# Mutating a minibinder against an HTH marR-type domain-containing protein

Target, HTH marR-type domain-containing protein: MLDLKNPNSQQQAMEAFFFGYQAFTAKADEMLERRGLSRVHQRIVFFIARYPNLSVKELLELLGVSKQALNMPLRQLVEMHLVNSVASQTDKRKRLLELTDDGARFEQALRREQVKLLERVFAEAGEAAVNGWLAVNLALGKSQTAD

Starting binder: SKFFPADSYRNDDQVNELIDFFKWQVQFLESDPNLSPESRRALEESKKAFRDFEKVYDGGNFKQNPEAKAANRKLLRSFNRLMQAARRDWEAAQ

The two are predicted to dock like this:
Amino acid sequence: MLDLKNPNSQQQAMEAFFFGYQAFTAKADEMLERRGLSRVHQRIVFFIARYPNLSVKELLELLGVSKQALNMPLRQLVEMHLVNSVASQTDKRKRLLELTDDGARFEQALRREQVKLLERVFAEAGEAAVNGWLAVNLALGKSQTAD
Amino acid sequence: SKFFPADSYRNDDQVNELIDFFKWQVQFLESDPNLSPESRRALEESKKAFRDFEKVYDGGNFKQNPEAKAANRKLLRSFNRLMQAARRDWEAAQ
């Protein structure tokens, strides 16, 4: 077990986060680059896939970016026919986001590559390590949000 | 073995993550009262390589900037030496 009173253990934790995340994103980054896209595009399609009928305002809140930072990436995804922006049936002034069939396949392909890596690593690490990893990361996530 | 393969740092997202990690490592190592002379030298070399890199890279357009690519390769080599030296310090302390 790492004892964070020890500088060596502190360094191991920092390395684990950096190199682990780098490995986690590597294949998805390659797939995005081949389409001229970046991580912000992956985050956009991820949230639209996760939250049906997501509004642009809700997407801005989830991404934590300005409207200016979202406008071009979102427009690119619409122009590539990966995302649709449609009027709400209950409030036609409100724009809702959905993935096209191609957009859903693209999001699934990115996610599948990251899941493949996790499946291999989890099998190597074992159940106790995966449970610990999940517990730690869930705790970190709660520290960023007030629920 | 190498910590920082060059093919892992090809665009702004990847390079800016490296920069954040480098800055974090510098702060951590500078605060270490027991840093070996080898690691101290490698730290200063890496800081110089980073300053040279900052002269030619402002956070954007990495793929279209050959000066930034060259400076990043120098940074990666010096940073790799630093991480290896720091690893040896920790192993010697075990």

Every structure and binding verdict here comes from prediction, not measurement.

## Round 1: Ser31→Glu and Trp90→Met

Owing to Ser31→Glu and Trp90→Met, the modelled complex strengthens. In the binder's third helix, Trp90 rests against target Asn8, while the more flexible Met90 also reaches target Gln11. Position 31, in the first helix, makes no lasting contact either way. The added packing may explain the gain, though neither mutation is tested alone. Both carry forward.

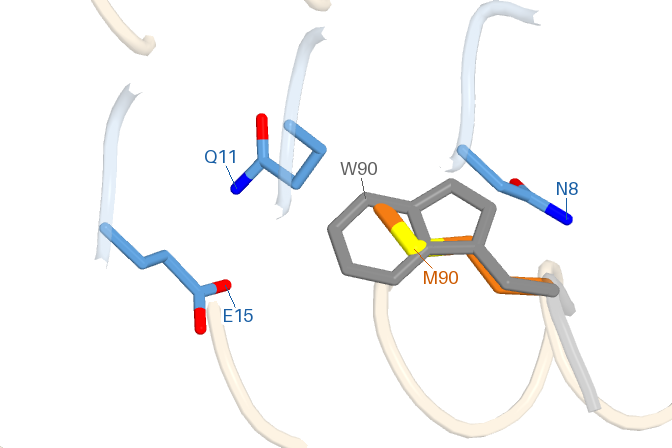
Trp90→Met near target Asn8, Gln11 and Glu15, with the old side chain gray, the new one orange and target residues blue. Here and below, any dashes link polar atoms that lie close in one sampled model; the text goes by what most predictions agree on, which may be fewer bonds.

## Round 2: Asn72→Leu and Met90→Arg

The way I see it, Asn72→Leu with Met90→Arg is a non-event for predicted binding. Arg90 keeps target Asn8 but trades packing on target Gln11 for a salt bridge to target Glu15, perhaps an even exchange. Position 72, also in the third helix, stays off the interface. The running best stands.

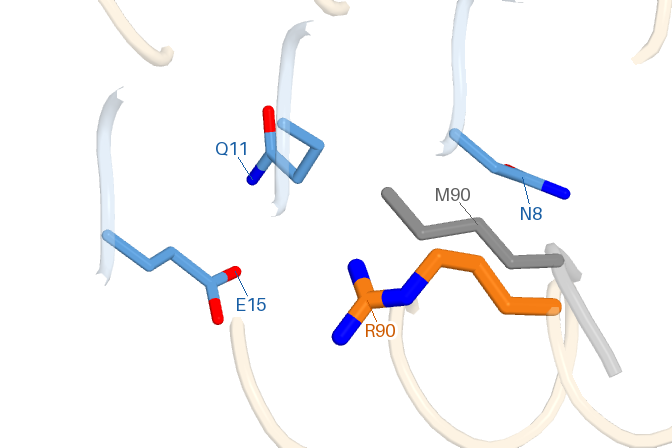
Met90→Arg beside target Asn8, Gln11 and Glu15.

## Round 3: Phe4→Trp, Ser8→Tyr and Gln94→Leu

The Phe4→Trp, Ser8→Tyr and Gln94→Leu variant is predicted to engage the target far less strongly than the running best. Among these loop residues, Phe4 nestles against target Phe18 and Phe19, while Ser8 and Gln94 only graze the surface. Larger rings may crowd the binder's opening loop, but the variant cannot be placed reliably. It is dropped.

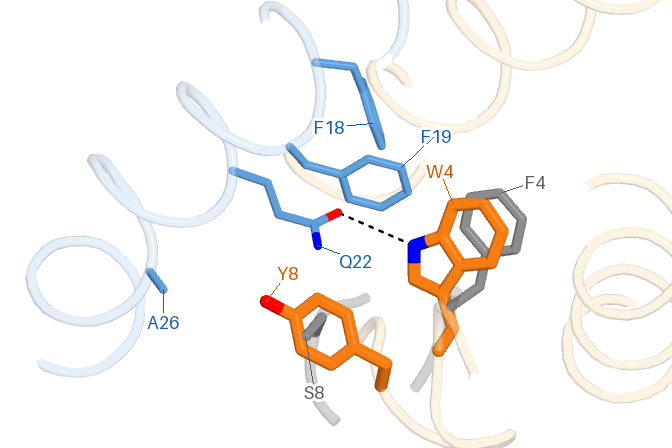
Phe4→Trp and Ser8→Tyr with target Phe18, Phe19, Gln22 and Ala26.

## Round 4: Glu17→Met and Phe21→Trp

The model suggests that Glu17→Met and Phe21→Trp, both in the first helix, leave affinity far lower than before. Uncharged Met17 lies against target Phe18, Tyr21 and Gln22 but forfeits the salt bridge to target Arg39. Trp21 gains target Met14 and loses target Phe19, while binder Phe28 and Met83 shed contacts. Lost charge or added bulk could be responsible, and neither mutation stays.

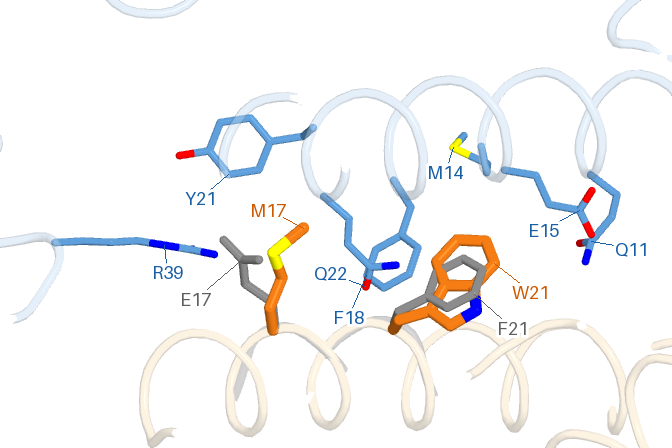
Glu17→Met and Phe21→Trp among target Met14, Phe18, Tyr21 and Arg39.

## Round 5: Asp13→Glu and Phe21→Trp

Introducing Asp13→Glu and Phe21→Trp sharply decreases predicted affinity. Asp13, in the first helix, hydrogen-bonds to the backbone of target Arg39, and Phe21 sits against target Glu15, Phe18 and Phe19. Both replacements keep the chemistry but add size, which suggests a tight fit, although the discarded variant has no dependable structure to confirm it.

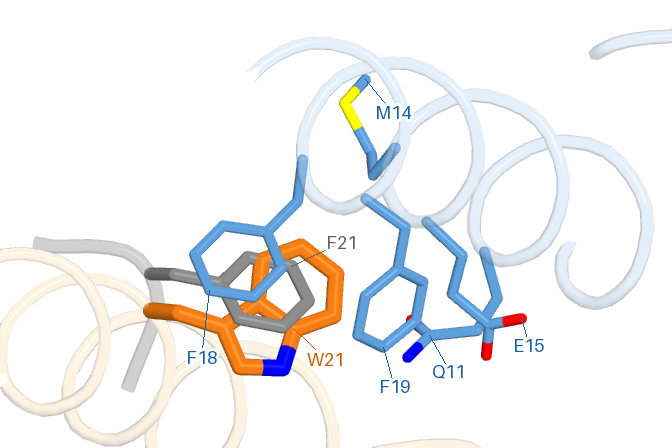
Phe21→Trp with target Glu15, Phe18 and Phe19.

## Round 6: Gln14→His and Phe28→Lys

With Gln14→His and Phe28→Lys applied, binding is expected to be greatly reduced. In the running best's first helix, Gln14 hydrogen-bonds to target Asp29, and Phe28 covers target Pro7, Gln10, Gln11 and Met14. Histidine may miss that bond, and lysine replaces a broad nonpolar face with a charge. The new contacts are uncertain, and the pair is set aside.

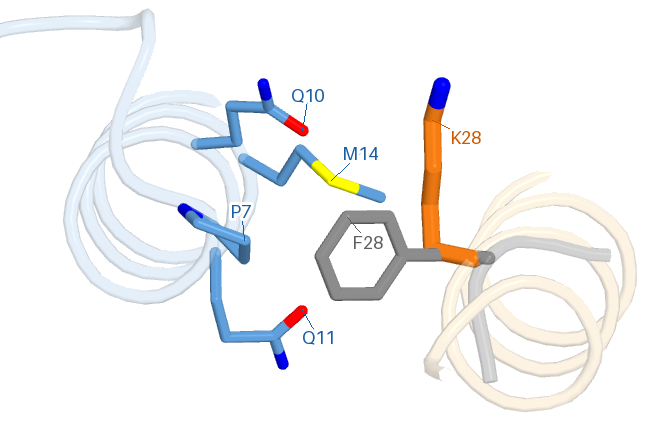
Phe28→Lys, overlaid on the earlier pose, near target Pro7, Gln10, Gln11 and Met14.

## Round 7: Gln14→Glu and Phe21→Leu

Owing to Gln14→Glu and Phe21→Leu, the computed complex weakens severely. No convincing arrangement emerges, so the old contacts are the only guide: Glu14 could repel target Asp29, and Leu21 lacks the ring that meets target Phe18 and Phe19. Neither is kept.

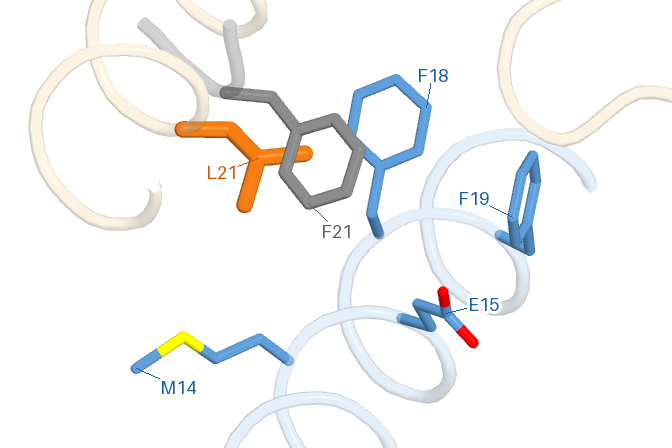
Phe21→Leu beside target Met14, Glu15, Phe18 and Phe19.

## Round 8: Phe3→Leu and Gln25→Trp

As I read the prediction, Phe3→Leu with Gln25→Trp is a loss for binding. Leu3 still touches target Phe19 from the opening loop. In the first helix, Trp25 leans on target Gln11 where glutamine made a hydrogen bond, and Phe28 slips off target Met14. Packing may be a poor substitute for that bond. The running best stays.

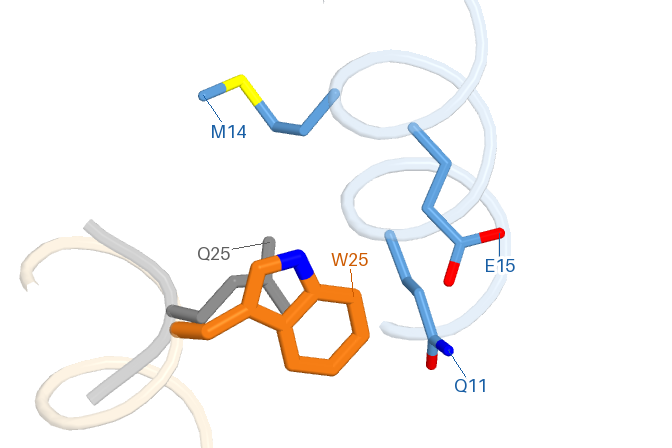
Gln25→Trp near target Gln11, Met14 and Glu15.

## Round 9: Glu17→Lys, Leu18→Pro and Arg87→Lys

The Glu17→Lys, Leu18→Pro and Arg87→Lys variant engages the target far less strongly in the model than the running best does. Its placement is unresolved, but Lys17 would put a positive charge by target Arg39, and Pro18 could kink the first helix. Lys87 keeps the charge that pairs with target Glu15, though with less reach. All three are discarded.

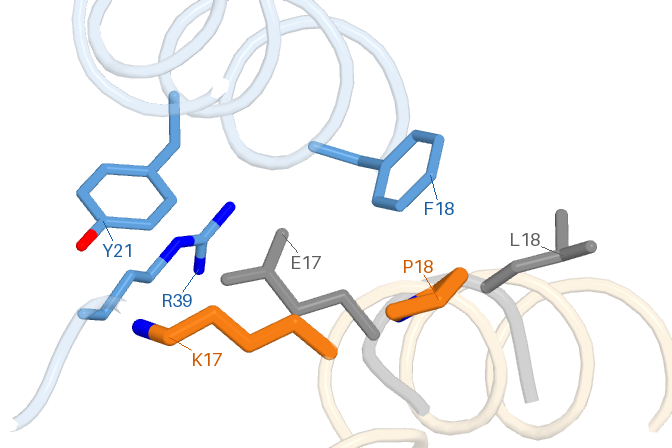
Glu17→Lys and Leu18→Pro, overlaid on the earlier pose, with target Phe18, Tyr21 and Arg39.

## Round 10: Tyr9→Pro and Phe21→Leu

The model suggests that Tyr9→Pro and Phe21→Leu leave affinity much lower. Proline stiffens the opening loop and cannot reproduce tyrosine's hydrogen bond to target Gln22, while leucine again offers the target's phenylalanines less surface. Without a trustworthy structure, both explanations are inferences. The pair is dropped.

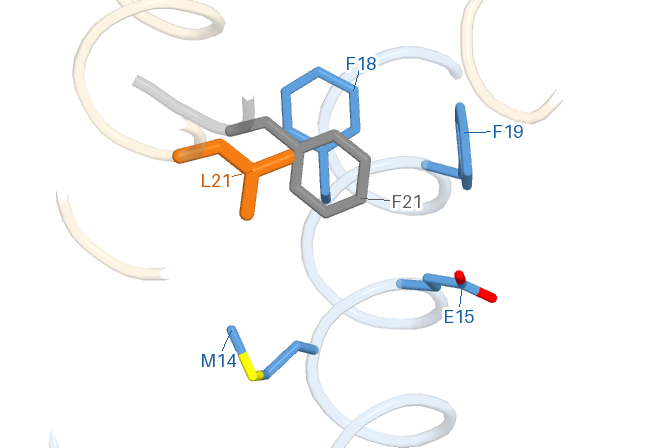
Phe21→Leu with target Met14, Glu15, Phe18 and Phe19.

## Round 11: Ser8→Asn and Phe28→Ile

Introducing Ser8→Asn and Phe28→Ile greatly decreases computed affinity. Ser8 only brushes target Gln22, whereas Phe28 spreads over the target patch from Pro7 to Met14. It is tempting to blame the lost ring, but the variant has no reliable placement and the two effects cannot be separated. Neither carries forward.

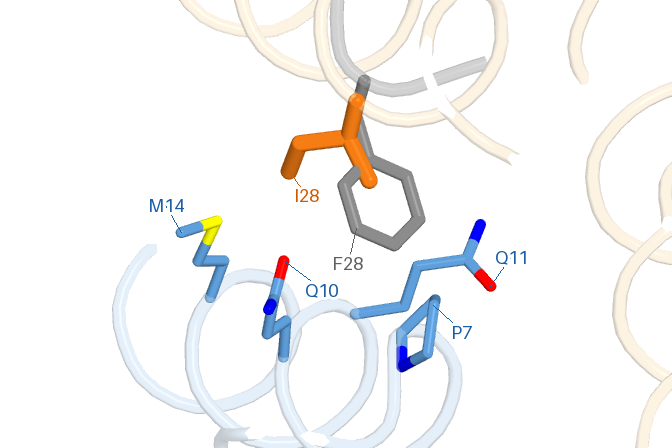
Phe28→Ile near target Pro7, Gln10, Gln11 and Met14.

## Round 12: Tyr9→Phe and Arg10→Gln

With Tyr9→Phe and Arg10→Gln applied, predicted binding is reduced. Phe9 contacts target Phe18 and Gln22 but, lacking a hydroxyl, loses the hydrogen bond to the latter. Gln10 gives up a salt bridge to target Glu33, which binder Lys63 picks up. That apparently fails to replace the loop's polar contacts, and the running best holds.

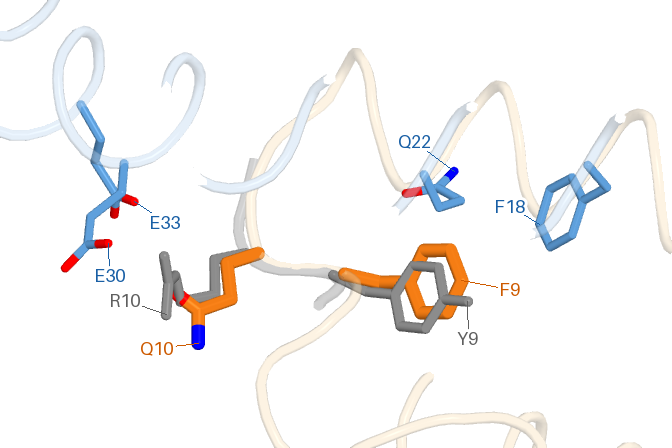
Tyr9→Phe and Arg10→Gln with target Phe18, Gln22, Glu30 and Glu33.

## Round 13: Glu17→Asp and Asp32→Asn

Owing to Glu17→Asp and Asp32→Asn, the predicted complex strengthens. Asp17 lets go of target Tyr21 but keeps the bridge to target Arg39. Binder Trp24 gains target Gln11 as Phe28 loses target Met14. The shorter acid may hold the bridge more economically, though removing a charge at loop position 32, outside the interface, could also matter. Both join the running best.

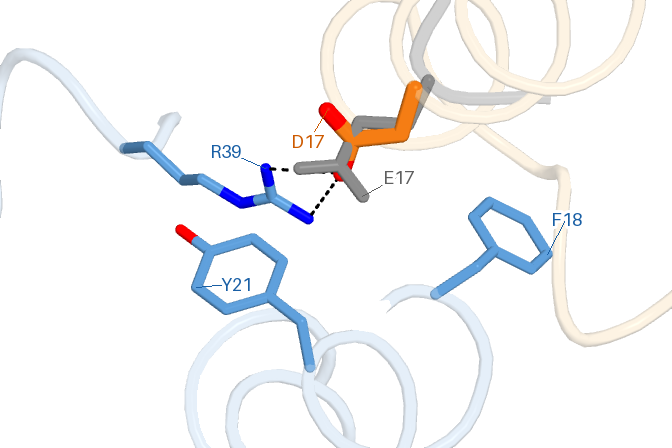
Glu17→Asp beside target Phe18, Tyr21 and Arg39.

## Round 14: Asp17→Leu and Gln25→Tyr

The way I see it, Asp17→Leu with Gln25→Tyr is a heavy loss for modelled binding. Leu17 settles against target Phe18 and Tyr21, and Tyr25 hydrogen-bonds to target Gln11 and Glu15. But Trp24 loses target Gln11, and the bridge to target Arg39 disappears. As in round 4, nonpolar packing seems unable to replace that charge pair. Neither mutation stays.

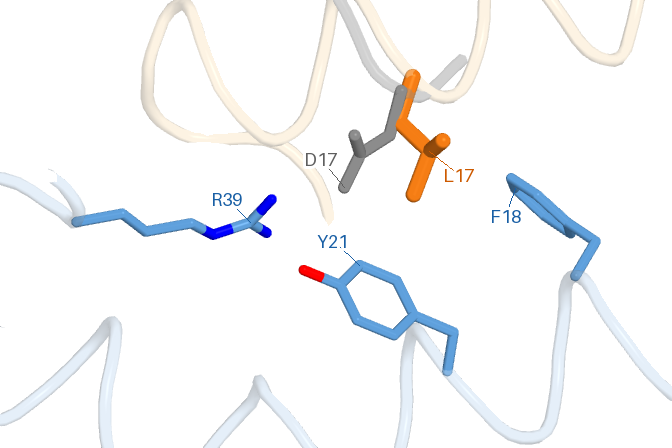
Asp17→Leu with target Phe18, Tyr21 and Arg39.

## Round 15: Asn11→Thr, Asn72→Leu and Met90→Arg

The Asn11→Thr, Asn72→Leu and Met90→Arg variant is predicted to engage the target more strongly than the running best. Loop residue Thr11 rests on target Glu33, which asparagine hardly reached. Arg90 again swaps target Gln11 for a bridge to target Glu15, and Leu72 stays clear. Those two were neutral together in round 2, which points toward Thr11, though the background has since changed. All three carry forward.

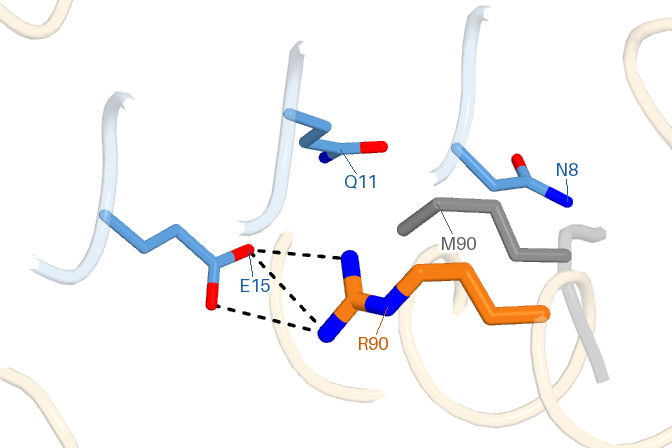
Met90→Arg near target Asn8, Gln11 and Glu15.

## Round 16: Trp24→Leu, Phe28→Ile and Glu45→Asp

The model suggests that Trp24→Leu, Phe28→Ile and Glu45→Asp leave affinity about where it was. In the first helix, Leu24 retains only target Met14, Ile28 retains only target Gln11, and Gln25 loses its hydrogen bond. Position 45, in the second helix, has no steady partner. The thinner contacts don't explain the result, but Ile28 is evidently tolerable here, despite round 11. The running best stands.

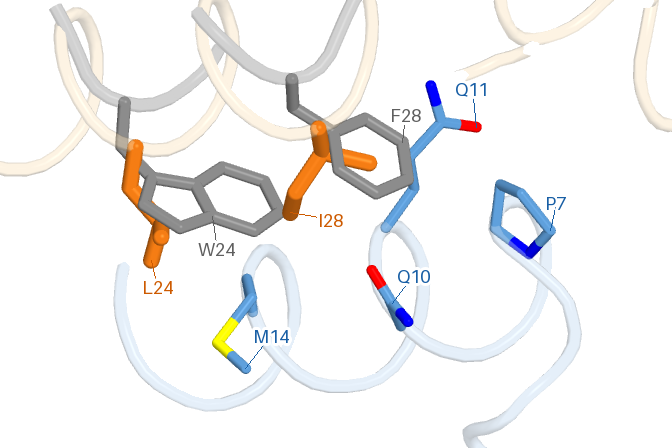
Trp24→Leu and Phe28→Ile with target Pro7, Gln10, Gln11 and Met14.

## Round 17: Asp13→Trp and Gln14→Tyr

Introducing Asp13→Trp and Gln14→Tyr steeply decreases expected affinity. The original residues hydrogen-bond to the target's Arg39 backbone and Asp29, respectively. Two bulky rings probably disrupt that polar fit, though the model cannot position this variant with confidence. It is dropped.

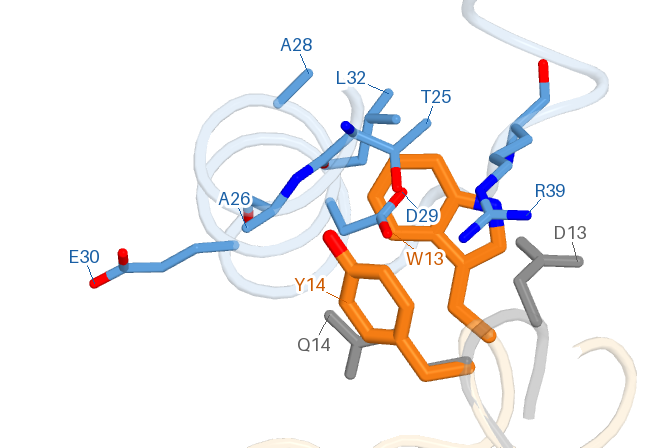
Asp13→Trp and Gln14→Tyr, overlaid on the earlier pose, near target Asp29, Leu32 and Arg39.

## Round 18: Phe53→Leu and Asn61→Gly

With Phe53→Leu and Asn61→Gly applied, predicted binding is roughly maintained. Position 53 in the second helix and position 61 in a loop make no persistent target contact before or after, which likely explains the indifference. Neither is adopted.

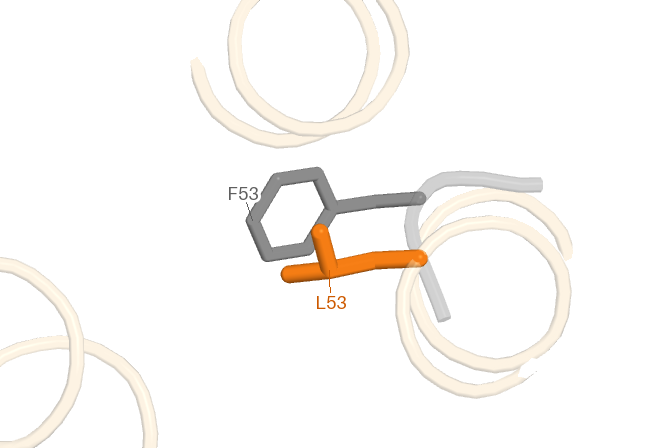
Phe53→Leu, with no target residue close enough to draw.

## The overall best

The round 15 design is the overall best: SKFFPADSYRTDDQVNDLIDFFKWQVQFLEENPNLSPESRRALEESKKAFRDFEKVYDGGNFKQNPEAKAALRKLLRSFNRLMQAARRDREAAQ

It carries Asn11→Thr, Glu17→Asp, Ser31→Glu, Asp32→Asn, Asn72→Leu and Trp90→Arg. Its interface is confidently modelled, and its predicted binding is far better than the starting binder's.

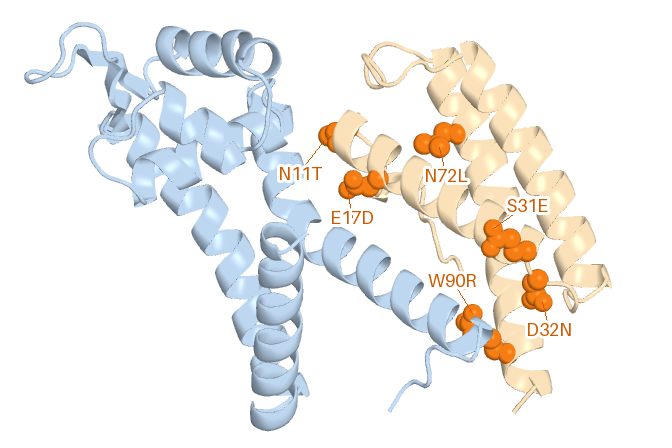
The final complex, with the target pale blue, the binder pale orange and side chains that differ from the start as orange spheres.

## What this target wants

The predictions favor an interface carried by the binder's opening loop and first helix. Its center is aromatic, with Phe3, Phe4 and Phe21 gathered on target Phe18 and Phe19. Around that, they favor an acid at 17 for target Arg39 (aspartate in the best design), and hydrogen bonds from Tyr9, Asp13 and Gln14 to target Gln22, Arg39 and Asp29, respectively.

At the edges, Thr11 and Lys63 meet target Glu33, and Arg90 pairs with target Glu15. Trp24, Gln25 and Phe28 cover the area around target Gln11, although smaller nonpolar residues at 24 and 28 are tolerated in one combination.

The predictions disfavor removing the acid at 17, putting leucine or tryptophan at 21, enlarging 13, replacing Gln14, and stripping the loop's polar contacts. Each was tested alongside other mutations, so individual blame is uncertain, but trading a salt bridge or hydrogen bond for extra nonpolar packing repeatedly goes with weaker predicted binding.